# What a rhodanese-like domain asks of a nanobody

The target is a rhodanese-like domain-containing protein from a Bdellovibrionales bacterium. The binder is a nanobody, a single antibody domain that grips mainly through three loops, CDR1, CDR2 and CDR3. Every structure and every binding outcome here is computed, not measured.

Target sequence: MSKVSFQSLSQNPHYKDVSDISPEEVWLKKDELYLVDVRGEDEYFGELGHVAGAKLIVLDTLENHLQSLPQNLPVVFICRSGMRSAKASQLAIEAGLTNTYNMMGGMICWNAHSLETEA

Starting nanobody: QVQLQESGGGLVQAGGSLRLTCALSERDDSIYEMGWFRQPPGKEREFVASLLLYFGVAHYTDSVKGRFTISRDNAENTLYLQMNSLKTEDTAVYYCAAIKGDGSGLAEEYDYWGQGTQVTVSS

Co-folded model of the target and the binder:
């Protein structure tokens, strides 16, 4: 299991078992993380862009893909505002993926910090 | 149940300014995001701007960036849209909207909607 330490950890305000991390830290450590974007395909290719290398797994289908997610890397879920990805994180944790994190504020906060996006 | 009421619309000449106000009938801490949409004459409703309430971070459609500012007054339970440098293309009915719980930011996923306020920009 990868040992990545996070400086921005906080408890998610809606899901007590979910840990939030900041977009800026996700950007700094992205080569050590497995990134999953749970938005719709039109959003992934839409105006907010997506994080380079993030795997698109639409939330509605996530339960079918949980066993395909790596257990040797921190898994970070991403959505537009951080809400769908917090639910995704809770689902993954319930399925036994305990090294799971939510990117707080989603792609909106990512863009607000002028972090690099791919279209 | 929270209710949204827009005000501040009207007739303004191109280049002018308006400030739209959206009053919430009560505080609802489960509301995660609020926004403004608009429906131009004969067109579908389109996204204008949104504000993530927890983070205070705004997002704007490209056509209004630099001209419109979304903001919130927590003490008054009020969302604002300051519209500067108005263009005739900004003519529309403007709607205030809010998302409670898990939202994608698409119009069909907004839980609460105001009744709309008309903004007409004349040349």
């Amino acid at each position: 299991m990868s040992k990545v330490s996070f400086q921005s950890l906080s408890q998610n305000p809606h899901y007590k078992d979910v840990s939030d991390i900041s977009p800026e830290e996700v950007w700094l450590k992205k080569d050590e993380l497995y990134l999953v974007d749970v938005r719709g395909e039109d959003e992934y290719f839409g105006e907010l862009g997506h994080v380079a290398g993030a795997k698109l797994i639409v939330l509605d289908t996530l339960e079918n893909h949980l066993q395909s997610l790596p257990q040797n890397l921190p898994v970070v879920f991403i959505c537009r505002s951080g809400m769908r990805s917090a639910k995704a994180s809770q689902l993954a944790i319930e399925a036994g993926l305990t090294n799971t994190y939510n990117m707080m504020g989603g792609m909106i906060c990512w863009n607000a910090h002028s972090l690099e996006t791919e279209a | 149940q929270v209710q949204l009421q827009e005000s501040g619309g009207g007739l303004v000449q191109a280049g002018g300014s308006l400030r739209l106000t959206c009053a919430l009938s009560e505080r609802d801490d489960s509301i995660y995001e609020m926004g403004w949409f608009r429906q131009p004459p004969g067109k579908e409703r389109e996204f204008v701007a949104s504000l993530l309430l927890y983070f205070g971070v705004a997002h704007y459609t490209d056509s209004v960036k630099g001209r419109f500012t979304i903001s919130r007054d927590n003490a008054e339970n009020t969302l604002y849209l300051q519209m500067n440098s108005l263009k005739t293309e900004d003519t529309a009915v403007y709607y205030c909207a809010a998302i409670k719980g898990d939202g994608s930011g698409l119009a069909e996923e907004y839980d609460y909607w105001g009744q709309g306020t008309q903004v007409t920009v004349s040349s």

Residues are numbered sequentially along each chain.

## How the starting design sits

All three loops touch the target. In CDR1, the binder's Tyr32 packs against the target's Ser81 and Met83 and hydrogen-bonds to the backbone of Ser81, while Glu33 forms a salt bridge with the target's Arg80.

CDR2 supplies most of the greasy surface. Leu52 rests on the target's Ser81, Gly105 and Ile108. Phe55 covers Met104, Gly105 and Cys109, and Val57 packs on Ile108 and Cys109. His59 hydrogen-bonds to the target's Glu47 and packs on Leu48 and Ile108.

In CDR3, Asp102 packs on the target's Arg84, hydrogen-bonds to its backbone and forms a salt bridge with Lys87.

Each trial below changes one binder residue in the parent sequence, meaning the best design so far.

## Leu52 and Glu33, facing the Arg80–Ser81 stretch

Trial 1 asks whether the shape of a greasy side chain matters. The mutation is L52I, in CDR2. Leucine here touches the target's Ser81, Gly105 and Ile108, and isoleucine is just as hydrophobic but branches closer to the backbone.

Result: L52I is predicted to impair binding, so the parent sequence stays as it was. The model gives no dependable placement for the new side chain. Isoleucine's different shape probably fits this surface less well.

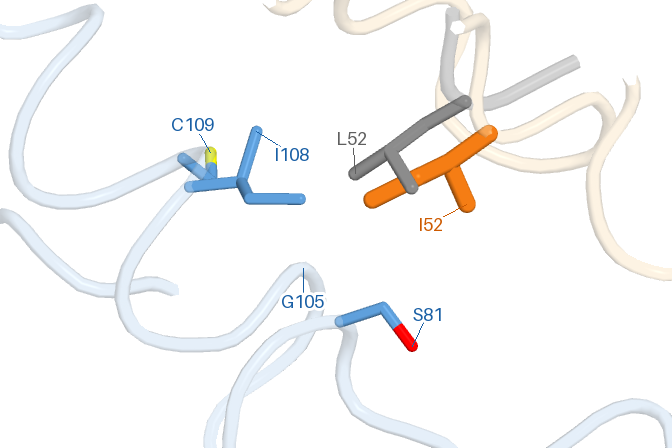
Close-up of L52I, with the old side chain in gray, the new one in orange and the target's Ser81, Gly105, Ile108 and Cys109 in blue. In every panel, a dashed line is a polar contact in that particular model; the text goes by what most predictions agree on, which may be fewer bonds.

What happens when a charge is reversed? Trial 2 makes the mutation E33R in CDR1, where the glutamate forms a salt bridge with the target's Arg80.

Result: computed binding goes down, and the glutamate is kept. The arginine's position is too uncertain to read contacts from, but a positive side chain facing the target's positive Arg80 would be expected to repel it.

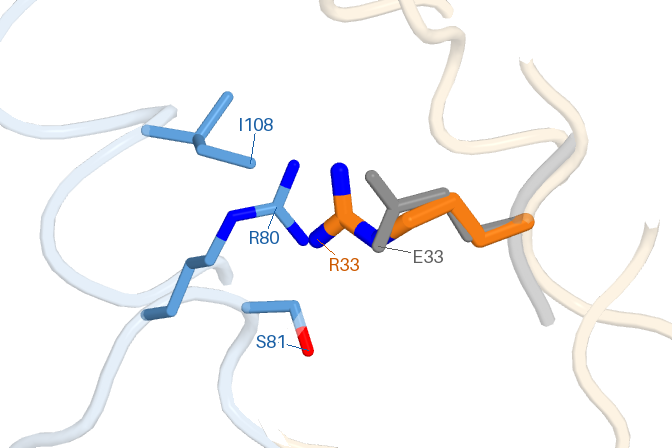
Close-up of E33R, with the variant laid onto the earlier design's pose and the target's Arg80, Ser81 and Ile108 drawn.

Trial 3 returns to position 52 with L52A. Can a much smaller hydrophobic residue do leucine's work against the target's Ser81, Gly105 and Ile108?

Result: the change is predicted to impair binding, and Leu52 remains. Again there is no reliable view of the new contacts. Alanine likely has too little side chain to cover the surface that leucine covers.

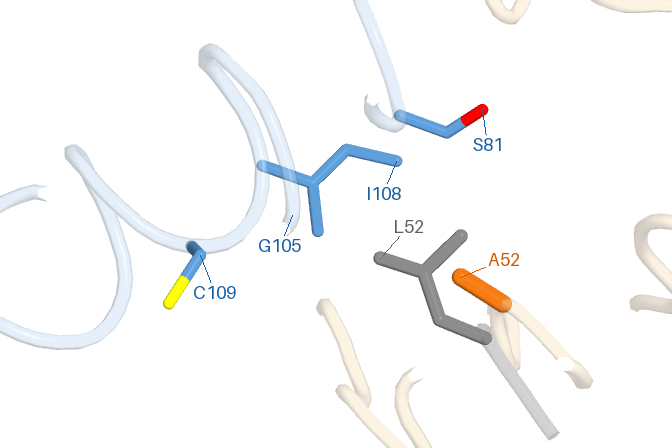
Close-up of L52A beside the target's Ser81, Gly105, Ile108 and Cys109.

## The CDR3 loop, near the target's acids and arginines

Trial 4 makes the mutation S104R. Serine 104 comes only loosely near the target's Glu43, Arg80 and Arg84. Would a long, positive side chain find a partner among such mixed charges?

Result: S104R is predicted to improve binding and joins the parent sequence. Arg104 now forms salt bridges with the target's Asp42 and Glu43 and packs on Glu43. Elsewhere, the binder's Phe55 loses its packing on Cys109. The likely benefit is the pairing of a positive side chain with two acids.

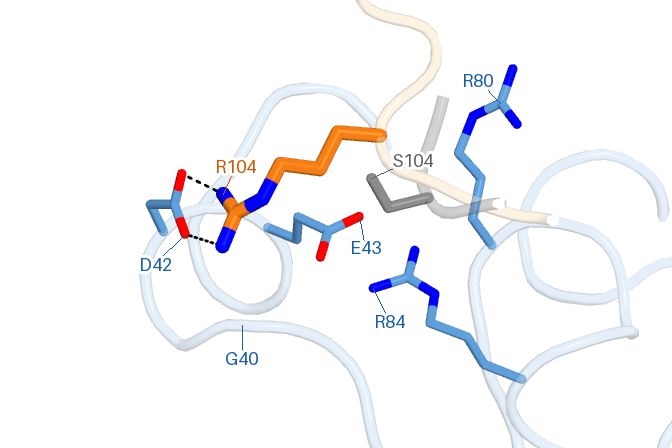
Close-up of S104R with the target's Gly40, Asp42, Glu43, Arg80 and Arg84.

Next door, Gly103 has no side chain, but its backbone hydrogen-bonds to the target's Arg84. Trial 5 makes the mutation G103D. Does a negative charge beside that arginine add anything?

Result: computed binding goes down, and the glycine stays. Asp103 sits near Arg84 without a firm contact, and the backbone hydrogen bond is gone. Opposite charges alone evidently don't rescue this change, and the added bulk may disturb the loop.

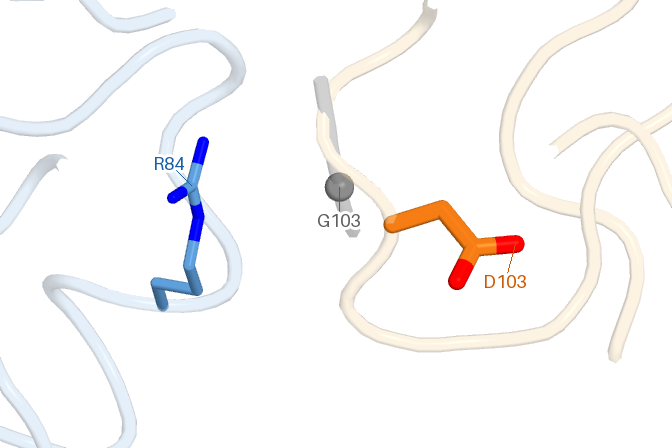
Close-up of G103D with the target's Arg84.

Trial 6 turns to Lys100, whose only neighbor on the target is Met83, and that only marginally. The mutation is K100T. Does this lysine matter?

Result: computed binding is essentially unchanged, so the mutation is not carried forward. Threonine makes no lasting contact with the target. That fits a position at the margin of the interface, where there was little to lose.

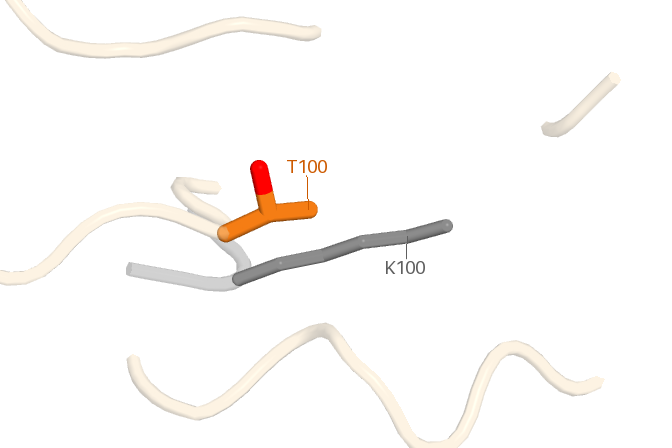
Close-up of K100T, where no target residue is close enough to be drawn.

Trial 7 revisits position 103 with G103R, placing a long positive side chain where the glycine backbone bonds to the target's Arg84. Is a different charge better accepted?

Result: G103R is predicted to impair binding, and Gly103 is retained. The model cannot place the arginine with confidence. Aspartate and arginine carry opposite charges, so their shared problem is more likely size than charge.

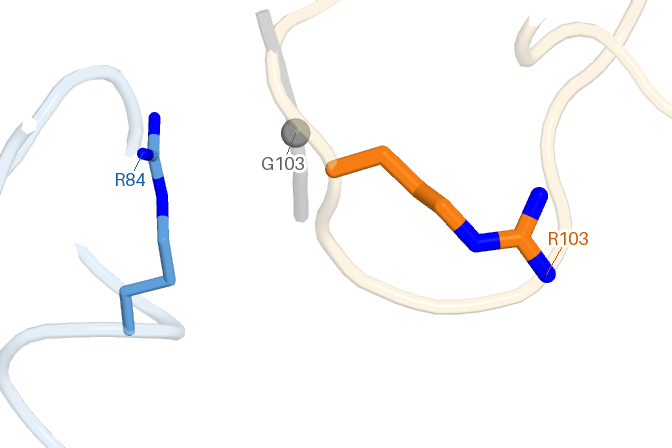
Close-up of G103R with the target's Arg84.

Trial 8 makes the mutation D102S. In the current parent sequence, Asp102 packs on the target's Met83 and Arg84. Can a smaller, uncharged polar residue stand in?

Result: computed binding goes down, and the aspartate stays for now. Without a trustworthy position for Ser102, the contacts don't explain why.

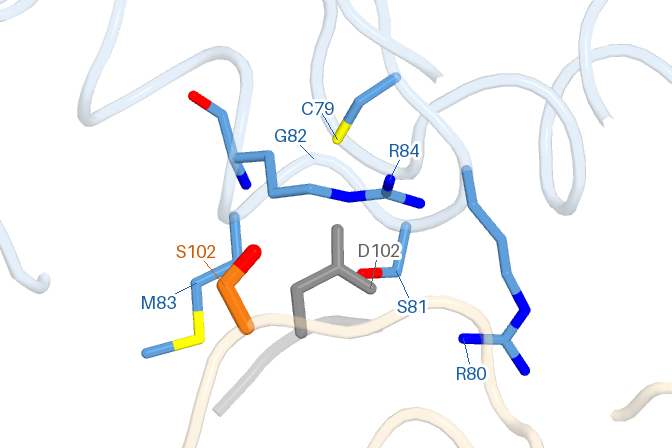
Close-up of D102S with the target's Cys79, Arg80, Ser81, Gly82, Met83 and Arg84.

## The CDR2 surface, from Ser50 to Phe55

Trial 9 makes the mutation S50Y. Ser50 lies near the target's Arg80 but hardly engages it. Is there room for a large aromatic ring?

Result: S50Y is predicted to impair binding, and the serine stays. The tyrosine has no settled position in the model. It may simply be too bulky for the space.

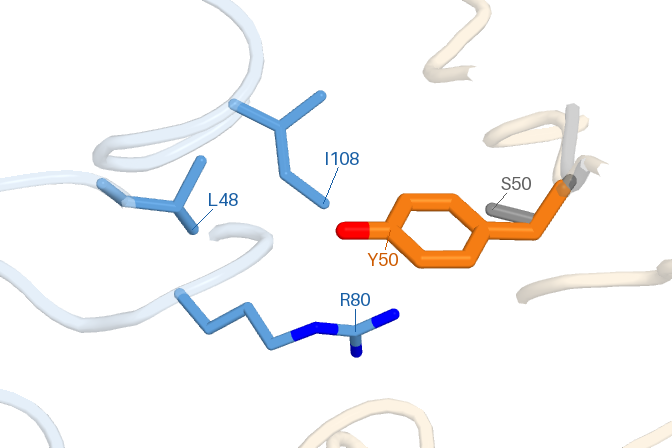
Close-up of S50Y with the target's Leu48, Arg80 and Ile108.

Trial 10 makes a subtler mutation, F55Y, which keeps the aromatic ring and adds a hydroxyl group. Phe55 packs on the target's Met104 and Gly105. What can one polar group do at the edge of a greasy contact?

Result: computed binding goes up by a large margin, and F55Y joins S104R in the parent sequence. Tyr55 keeps the packing on Met104 and Gly105 and gains a hydrogen bond to the target's Asp20. The binder's His59 also regains packing on Ile108. The new hydroxyl, reaching a partner that phenylalanine could not bond to, is the likeliest cause.

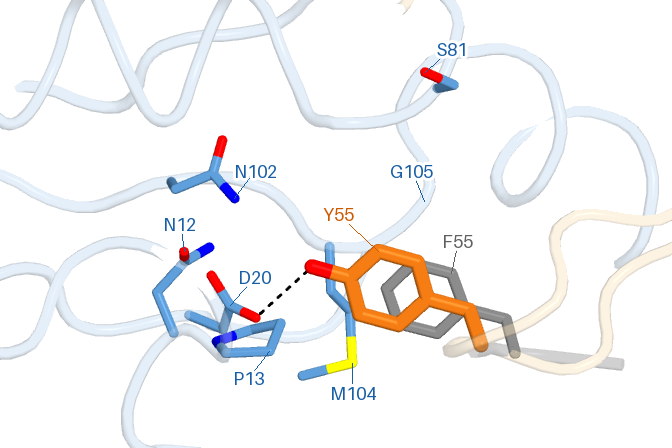
Close-up of F55Y with the target's Asn12, Pro13, Asp20, Ser81, Asn102, Met104 and Gly105.

## Charge and flexibility across the loops

By now Asp102 looks well connected: it has salt bridges with the target's Arg80 and Arg84, a hydrogen bond to Ser81, another to the backbone of Arg84, and packing on Met83 and Arg84. Trial 11 makes the mutation D102G. What is lost when that whole side chain goes?

Result: D102G is predicted to improve binding, and it enters the parent sequence. Gly102 only grazes the target's Ser81 and Met83, while the backbones of Gly103 and Arg104 gain hydrogen bonds to Arg80. Arg104 also ends up close to the like-charged Arg84. The new backbone bonds may help, but the contacts don't fully explain a gain after so many losses.

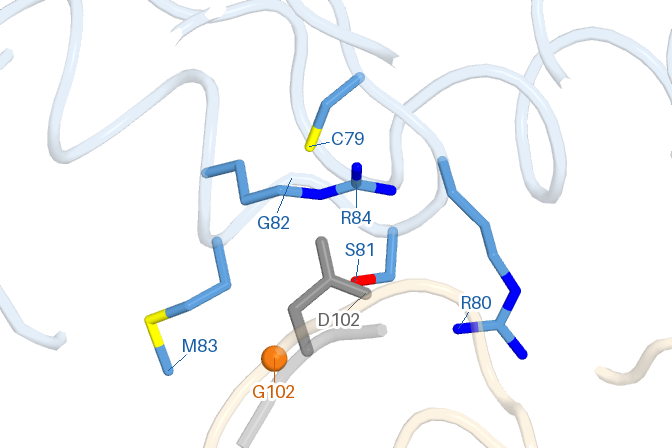
Close-up of D102G with the target's Cys79, Arg80, Ser81, Gly82, Met83 and Arg84.

Trial 12 makes the mutation H59I. His59 hydrogen-bonds to the target's Glu47 and packs on Ile108. Would a purely greasy residue serve as well?

Result: computed binding goes down, and the histidine is kept. Ile59 still packs on Ile108 but cannot make the hydrogen bond to Glu47, which is the probable cost.

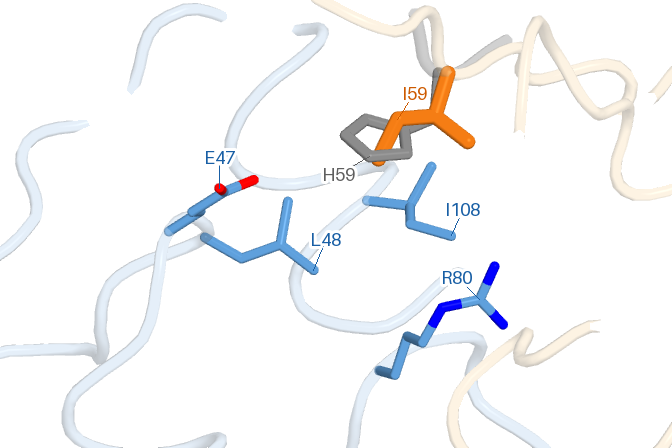
Close-up of H59I with the target's Glu47, Leu48, Arg80 and Ile108.

Trial 13 makes the mutation G105D in CDR3. Gly105 merely comes near the target's Arg80. Could an acid make more of that neighbor?

Result: G105D is predicted to impair binding severely, and the glycine stays. Asp105 finds no stable contact. Three bonds vanish elsewhere: from the Tyr32 side chain to the backbone of Met83, from the Gly103 backbone to Arg84, and from the Arg104 backbone to Arg80. Added bulk at this glycine may upset the loop around it.

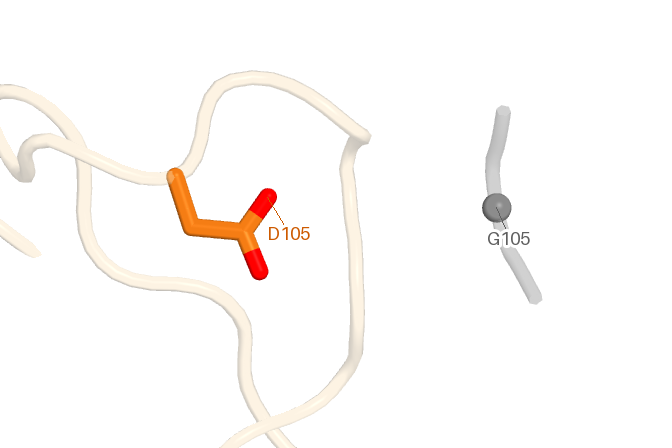
Close-up of G105D, with the old binder laid onto the new pose and no target residue close enough to be drawn.

Trial 14 makes the mutation L52H. Leu52 still covers the target's Ser81, Gly105 and Ile108. Can a polar ring replace it?

Result: computed binding falls sharply, and the leucine stays. His52 packs only on Ser81. The binder's Tyr32 gains a hydrogen bond to the target's His14 but loses its packing on Ser81 and its bonds to the backbones of Ser81 and Met83. Histidine's polarity probably suits this greasy contact poorly.

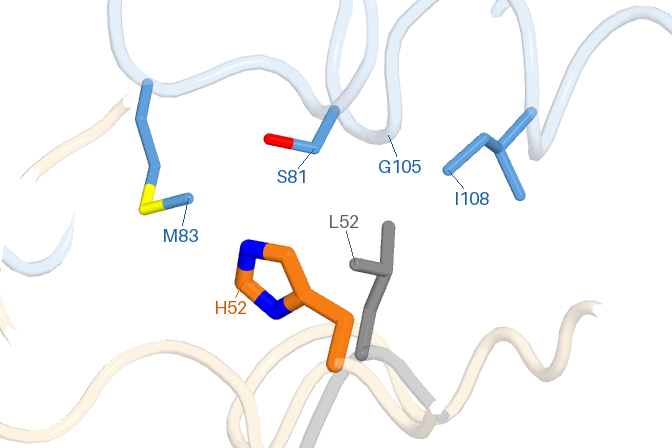
Close-up of L52H with the target's Ser81, Met83, Gly105 and Ile108.

Trial 15 makes the mutation E33M, removing the charge that pairs with the target's Arg80 while keeping a long side chain. Is length enough?

Result: E33M is predicted to impair binding by a wide margin, and Glu33 remains. The methionine's placement is unclear, but it cannot form a salt bridge with Arg80.

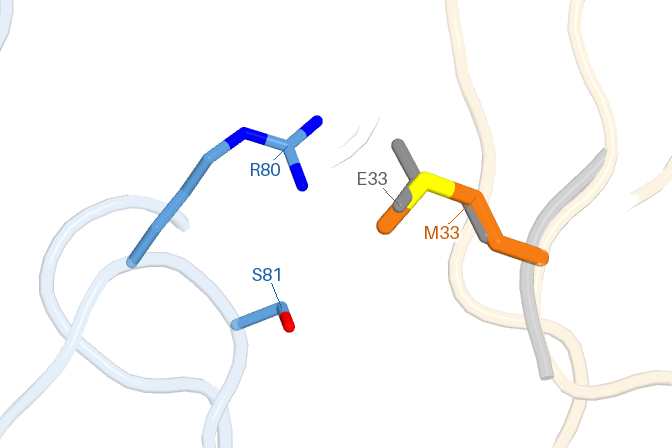
Close-up of E33M, with the variant laid onto the earlier design's pose and the target's Arg80 and Ser81 drawn.

Trial 16 makes the mutation R104V. Arg104 has salt bridges with the target's Asp42 and Glu43, packing on Glu43 and a backbone hydrogen bond to Arg80, yet it also lies close to the like-charged Arg84. Does removing the charge bring relief or loss?

Result: computed binding drops steeply, and the arginine stays. Val104 makes only slight contact with Arg84. Losing the pairing with two acids likely outweighs any relief from Arg84.

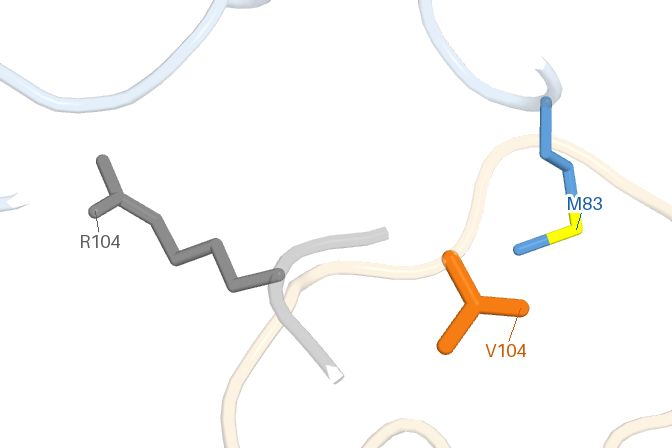
Close-up of R104V, with the old binder laid onto the new pose and the target's Met83 drawn.

## The final design

The best design carries S104R, F55Y and D102G, and its computed binding is far better than that of the starting nanobody.

Final nanobody: QVQLQESGGGLVQAGGSLRLTCALSERDDSIYEMGWFRQPPGKEREFVASLLLYYGVAHYTDSVKGRFTISRDNAENTLYLQMNSLKTEDTAVYYCAAIKGGGRGLAEEYDYWGQGTQVTVSS

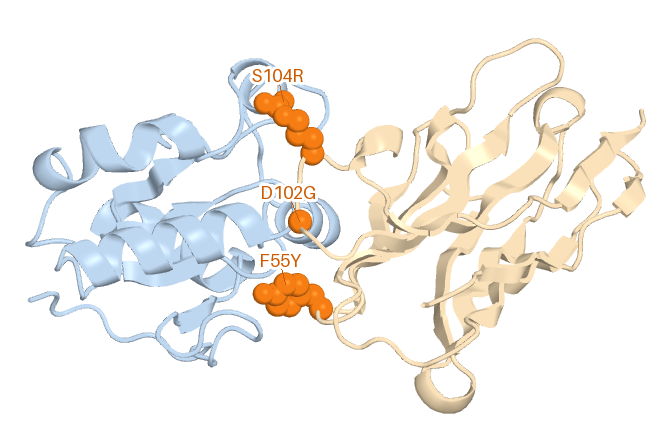
The whole final complex, with the target in pale blue, the binder in pale orange and the side chains that differ from the start as orange spheres.

## What this target wants from a binder

The predictions favor a greasy center with charged and polar contacts around it. At position 52, leucine outperforms isoleucine, alanine and histidine, so both shape and hydrophobicity seem to count against the target's Ser81, Gly105 and Ile108. Position 55 favors an aromatic ring with a hydroxyl, which packs on Met104 and Gly105 while bonding to Asp20. Position 59 favors a side chain that can both pack on Ile108 and hydrogen-bond to Glu47.

Charge should match the neighborhood. An acid at position 33 suits the target's Arg80, and both a reversed charge and a neutral side chain are predicted to cost binding. At position 104, arginine suits Asp42 and Glu43 better than serine or valine does.

In CDR3, the predictions favor leaving Gly103 and Gly105 alone, since every side chain tried there lowers computed binding. Position 102 is less settled. Glycine helps and serine hurts, but they were tried in different parent sequences, and the contacts explain neither fully. Large side chains at position 50 are best avoided, judging by tyrosine alone, while position 100 appears tolerant, judging by threonine alone. Tyr32 and Val57 also touch the target in the final model, but neither was varied, so their importance remains an open question.